Target: the YgiT-type zinc finger from Caldicellulosiruptor.

Target sequence: MKCSLCGASMIEGKIKHIVDMEKQTIIIKDVPALVCKQCGASFLDDEVVEKLEKIVDELLKNRAEIVIANYSEMAA

Starting binder sequence: GSSAKELIALIEENAEEIQAIFEKYFPDPSDKESAEIVKEKLKQIPGLKEFLEKFFGGSVENFFEFFKQNYRYFRYLFKLYKKKNQ

Every structure and outcome here is a computational prediction, and none comes from an experiment.

## Mutant 1: S3E/L77R

What happens with glutamate in the binder's first helix and arginine in its fourth?

Result: The mutant outperforms the starting design in silico and becomes the best design so far. Leu77 only brushed the target's His17, whereas Arg77 lies against it and hydrogen bonds to both His17 and the backbone of target Ile18. Ser3 grazed the target's Cys39, and Glu3 finds no lasting partner. Arginine's reach and hydrogen-bond donors look like the explanation, though this pair cannot separate the substitutions. Both are carried forward.

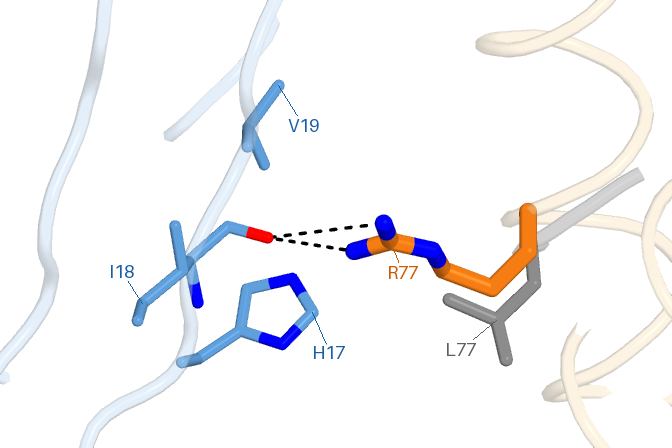
L77R beside target His17, Ile18 and Val19, with the old side chain gray, the new one orange and target residues blue. Here and below, any dashes link polar atoms that lie close in one sampled model; the text goes by what most predictions agree on, which may be fewer bonds.

## Mutant 2: F55I

Can isoleucine stand in for phenylalanine in helix 3?

Result: F55I is predicted to destabilize the complex relative to the best design so far. Phe55 rests on the target's Leu5, but Ile55 makes no consistent contact, probably because it is too short. Binder Arg77 also loses its hydrogen bond to target His17.

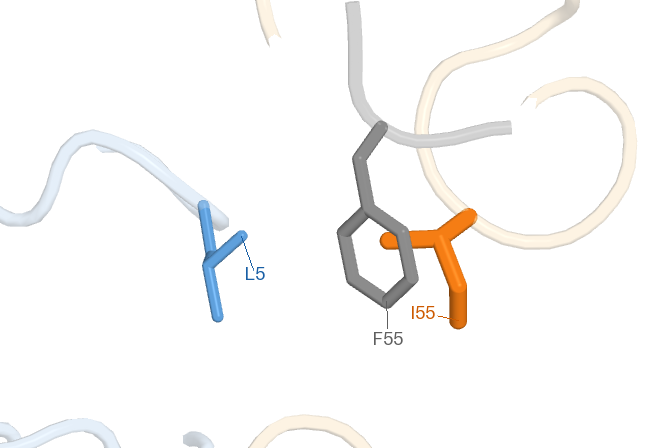
F55I near target Leu5.

## Mutant 3: Y73N/L80F

How does helix 4 take a smaller residue at 73 and a larger one at 80?

Result: By the model, this mutant is far less likely to bind. Tyr73 normally covers the target's Leu44 and Val49, and Leu80 meets its Val19. The mutant has no reliable placement, so its contacts are unknown. Asparagine may leave a hydrophobic patch bare, or phenylalanine may crowd its site.

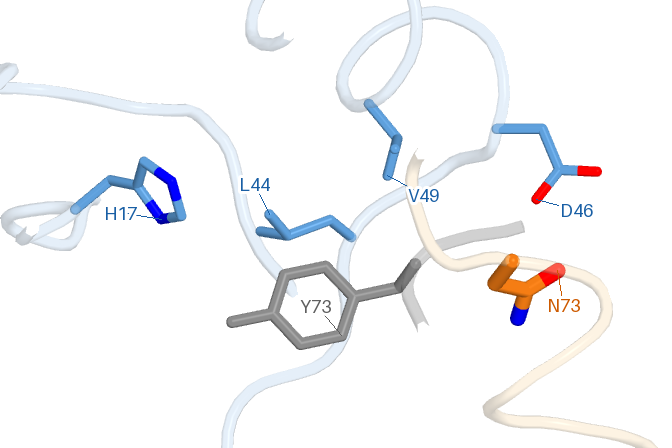
Y73N laid onto the earlier design's pose, near target Leu44 and Val49.

## Mutant 4: F56I/R72K

What if isoleucine enters helix 3 while lysine replaces an arginine in helix 4?

Result: The pair underperforms the best design so far in silico. Ile56 touches the target's Leu5, as Phe56 did. Lys72 still lies along target Asp46, Val49 and Glu50, but its salt bridge goes to Glu50 instead of Glu53. The binder's first helix gains contacts, while its Phe55 leaves Leu5 and its Arg77 slips off His17. Either substitution could be responsible.

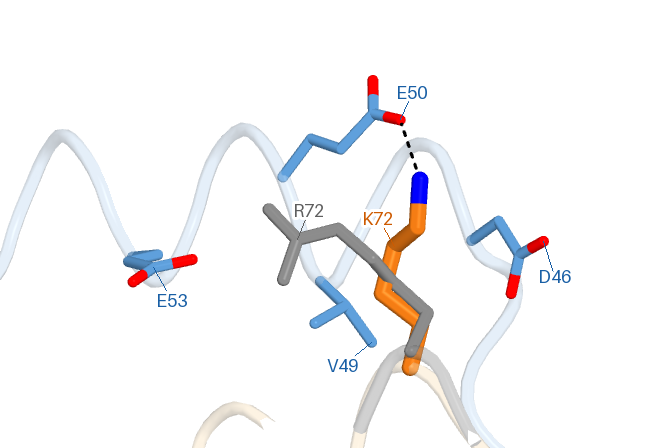
R72K among target Asp46, Val49, Glu50 and Glu53.

## Mutant 5: R72I

Does position 72 in helix 4 need a charge?

Result: R72I is predicted to destabilize the complex severely. Arg72 stretches across the target's Asp46, Val49 and Glu50 to pair with Glu53, and with isoleucine the model finds no convincing pose. A short, uncharged side chain seems a poor match for this acidic surface.

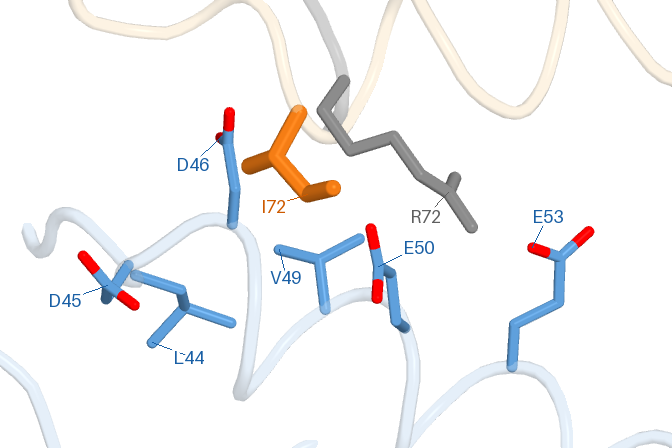
R72I laid onto the earlier design's pose, near target Asp46, Val49, Glu50 and Glu53.

## Mutant 6: K79W

What does a large aromatic ring do farther along helix 4?

Result: The model rates K79W less likely to bind than the best design so far. Lys79 forms salt bridges with the target's Glu53 and Asp57. Trp79 lies against both and reaches Val56, but cannot pair with their charges. Binder Phe56 and Arg77 also lose contacts. The added packing apparently fails to repay these losses.

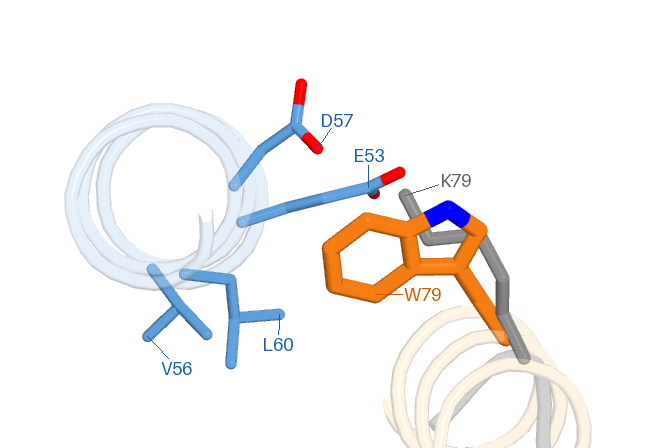
K79W beside target Glu53, Val56 and Asp57.

## Mutant 7: Y76L/K83E

How do leucine and glutamate fare together in helix 4?

Result: In silico, the mutant underperforms by a wide margin. Tyr76 hydrogen bonds to the target's His17 and nestles against Val49 and Glu53, while Lys83 touches target Met21. No trustworthy pose emerges for the mutant. Leucine lacks tyrosine's ring and hydroxyl, and glutamate may be repelled by the target's nearby Asp57, so both are suspects.

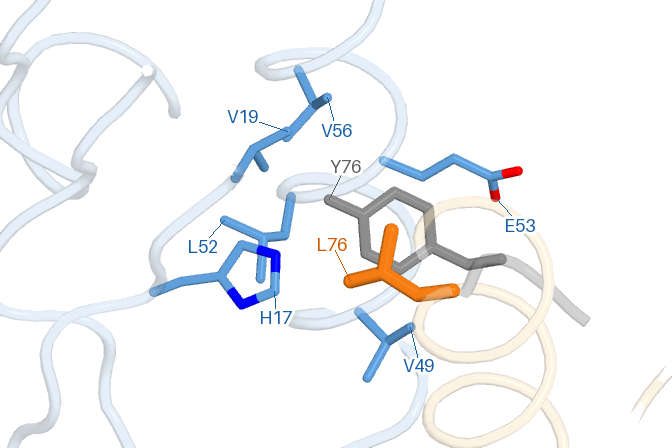
Y76L among target His17, Val49 and Glu53.

## Mutant 8: F56L

Is leucine interchangeable with phenylalanine at position 56 in helix 3?

Result: F56L is predicted to destabilize the complex. Leu56 keeps the contact with the target's Leu5, but its surroundings change much as they did with Ile56: binder Phe55 leaves Leu5, while binder Ala4 and Leu7 gain target contacts. The Arg77 hydrogen bond to target His17 and the Lys79 salt bridge to target Asp57 also disappear. The ring may help hold the neighboring side chains in position.

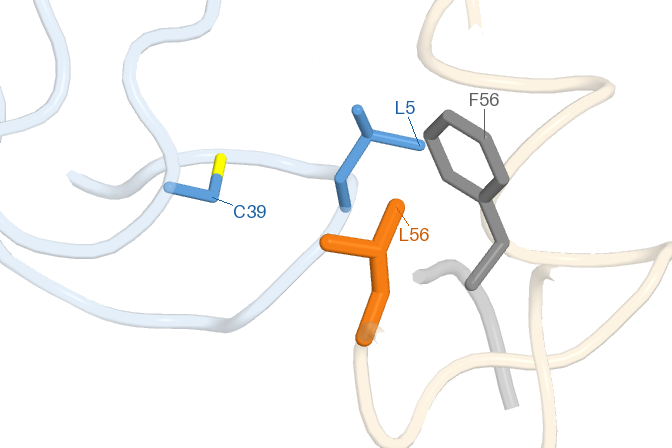
F56L near target Leu5 and Cys39, with the old binder laid onto the new pose.

## Mutant 9: L7R

What follows from putting arginine at position 7 in helix 1?

Result: This mutant is much less likely to bind, by the model. Leu7 only skims the target's Leu5, and Arg7 actually makes fuller contact. However, binder Phe55 loses its hold on Leu5, and Arg77 its hydrogen bond to target His17. A charge probably sits badly in this hydrophobic cluster.

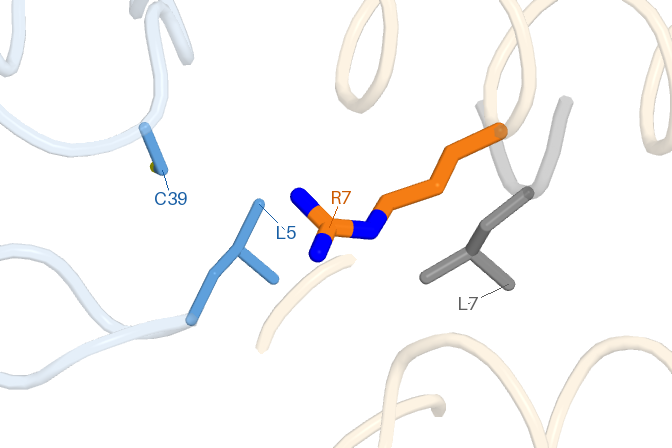
L7R near target Leu5 and Cys39.

## Mutant 10: R77I

What changes when position 77 in helix 4 becomes isoleucine?

Result: R77I underperforms the best design so far in silico. Like the original leucine, Ile77 hardly reaches the target's His17, and arginine's hydrogen bonds to His17 and the target's Ile18 backbone are gone. A new contact between binder Ile8 and target Leu5 does not compensate. Since Glu3 is still present, this supports a contribution from Arg77 itself.

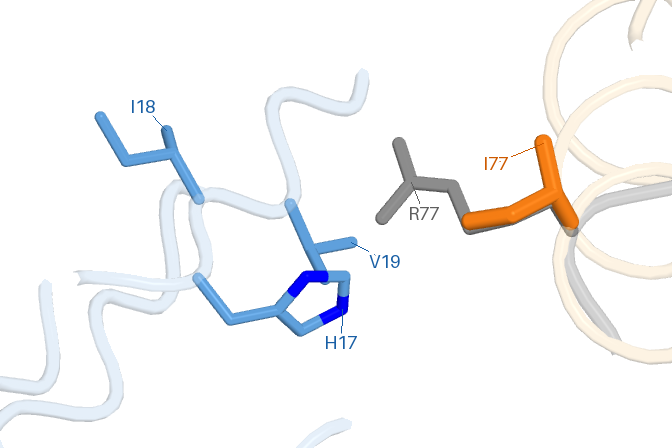
R77I beside target His17, Ile18 and Val19.

## Mutant 11: K79Y/K83W

Can aromatic residues replace two lysines near the end of helix 4?

Result: A large destabilization is predicted, and the model cannot place the binder with confidence. The substitutions remove Lys79's salt bridges to the target's Glu53 and Asp57, and replace the flexible Lys83 beside target Met21. Lost charge fits the K79W outcome, though added bulk at either position could also matter.

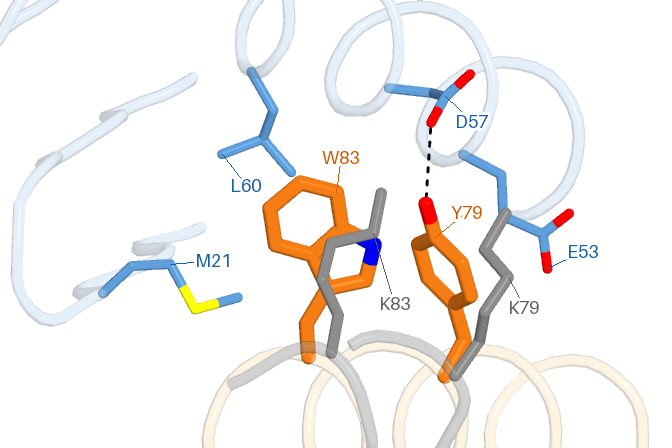
K79Y/K83W near target Met21, Glu53 and Asp57.

## Mutant 12: Y76V/K79L

What about aliphatic side chains at positions 76 and 79 of helix 4?

Result: The mutant falls far short of the best design so far in silico, leaving no dependable pose to inspect. Valine cannot reproduce Tyr76's hydrogen bond to the target's His17, and leucine cannot form Lys79's salt bridges to its Glu53 and Asp57. Both losses plausibly hurt, but their shares are unknown.

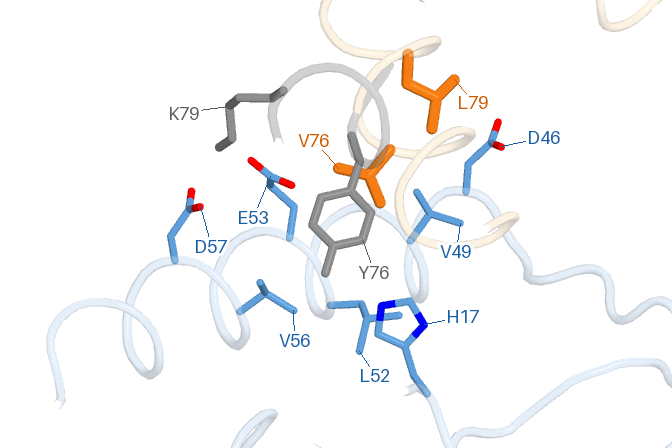
Y76V/K79L among target His17, Val49, Glu53 and Asp57.

## Mutant 13: R72K/Y73R

How do lysine and arginine behave side by side in helix 4?

Result: By the model, binding becomes less likely. Lys72 again pairs with the target's Glu50 instead of Glu53, and this time loses Val49. Arg73 hydrogen bonds to the backbone of target Ser42 but gives up tyrosine's packing on Leu44 and Val49. Uncovering that hydrophobic patch may be costly, although neither substitution is isolated here.

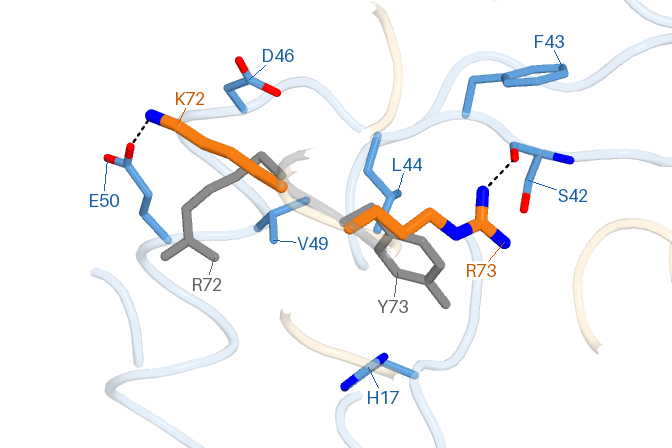
R72K/Y73R near target Ser42, Leu44, Val49 and Glu50.

## Mutant 14: K79R

Does it matter which positive residue occupies position 79 in helix 4?

Result: K79R is predicted to stabilize the complex, and it joins S3E/L77R in the best design so far. Arg79 keeps lysine's packing on the target's Glu53 and its salt bridges to Glu53 and Asp57, so the contacts alone do not explain the gain. Arginine's broad guanidinium group may span the acids with better geometry.

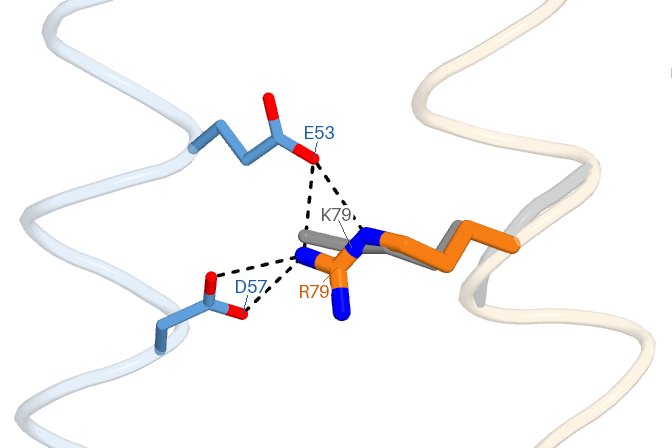
K79R beside target Glu53 and Asp57.

## Mutant 15: E3P/A4S

What do proline and serine do at the start of helix 1?

Result: The mutant underperforms the best design so far, now S3E/L77R/K79R, in silico. Pro3 grazes the target's Cys39, where Glu3 had no regular partner. Ser4 settles against target Ala41, whereas Ala4 lightly touched Leu5 and Cys39. These small shifts offer no clear reason for the decline.

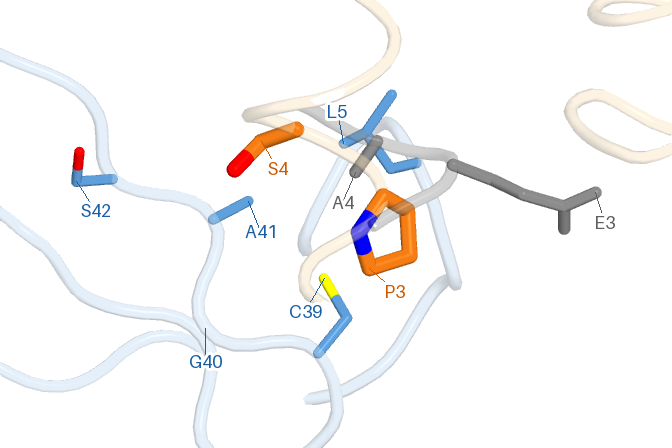
E3P/A4S near target Leu5, Cys39 and Ala41.

## Mutant 16: E3P/I18T

How does the same proline fare alongside threonine later in helix 1?

Result: The model makes this mutant far less likely to bind. Pro3 now rests on the target's Cys39, while binder position 18 has no sustained target contact before or after. Binder Gln69 gains contacts with target Ser4 and Phe43, but Phe66 and Asn70 leave Phe43, and Arg77 loses its backbone hydrogen bond. Either substitution might alter how the binder's helices sit together.

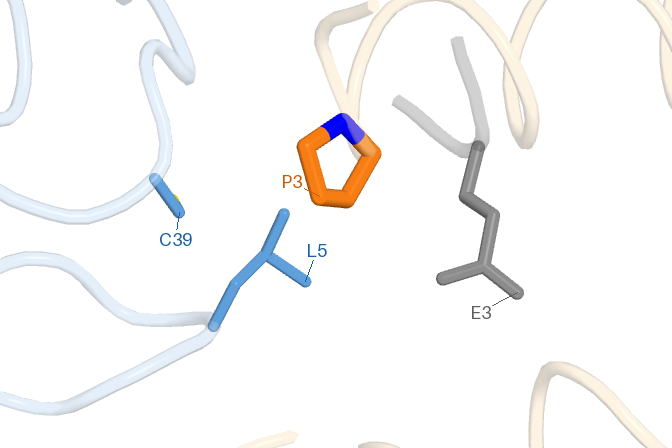
E3P near target Leu5 and Cys39, with the old binder laid onto the new pose.

## Mutant 17: F66M

Can methionine take over from phenylalanine early in helix 4?

Result: F66M is predicted to destabilize the complex sharply. Phe66 spans the target's Ser4, Leu5 and Phe43, while Met66 retains only Ser4. Binder Phe55, Arg72 and Arg77 lose contacts too. A rigid, flat ring seems to tie this patch together in a way that a flexible chain cannot.

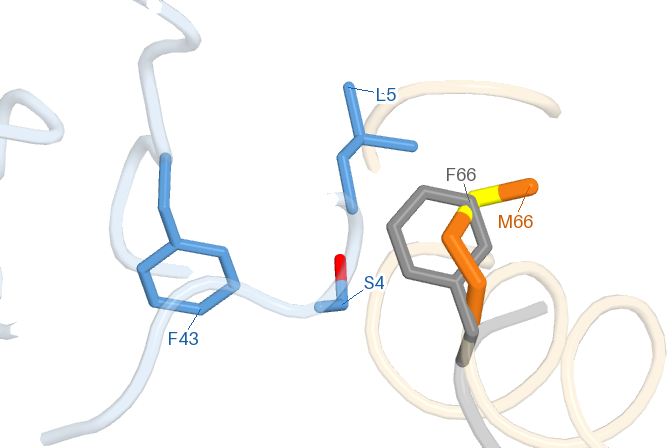
F66M beside target Ser4, Leu5 and Phe43.

## Mutant 18: N70H

What does histidine bring to position 70 in helix 4?

Result: N70H underperforms in silico and is not kept. His70 preserves asparagine's contact with the target's Phe43 and adds a hydrogen bond to its Ser4. Farther along, binder Arg77 loses its bond to the target's Ile18 backbone, and Lys83 trades target Met21 for a salt bridge with Asp57. The larger side chain may nudge the helix out of position.

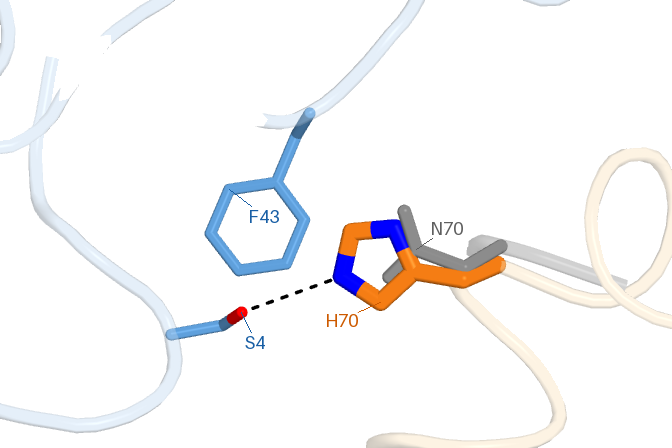
N70H beside target Ser4 and Phe43.

## What this target wants

The best design overall is S3E/L77R/K79R, which far outperforms the starting design in silico and has a confidently modelled interface.

Final sequence: GSEAKELIALIEENAEEIQAIFEKYFPDPSDKESAEIVKEKLKQIPGLKEFLEKFFGGSVENFFEFFKQNYRYFRYRFRLYKKKNQ

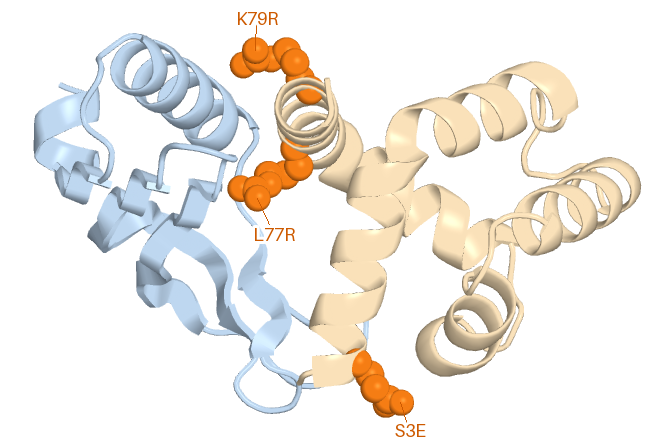
The final complex, with the target pale blue, the binder pale orange and the side chains that differ from the start as orange spheres.

Helix 4 carries most of the interface. Against the target's acidic helix, the predictions favor long, positive side chains: Arg72 reaching Glu53, and Arg79 bridging Glu53 and Asp57. Along the target's strand, they favor the hydrogen-bond donor Arg77, which meets His17 and the Ile18 backbone.

Around the target's Leu5, the predictions favor phenylalanine at binder positions 55, 56 and 66, with Phe66 also reaching Phe43. Binder Tyr73 covers target Leu44 and Val49, and Tyr76 links His17 to the target's helix. Both look worth keeping, though they were changed only in paired substitutions. The same caution applies to binder Leu80 on target Val19 and Lys83 on Met21.

The predictions argue against removing the positive charge at binder position 72 or 79, putting an aliphatic residue at 77, replacing the phenylalanines around Leu5, or adding arginine at position 7. They also give little reason to chase new contacts for their own sake: Trp79 and His70 each add a partner, yet both designs lose contacts elsewhere and are less likely to bind, by the model.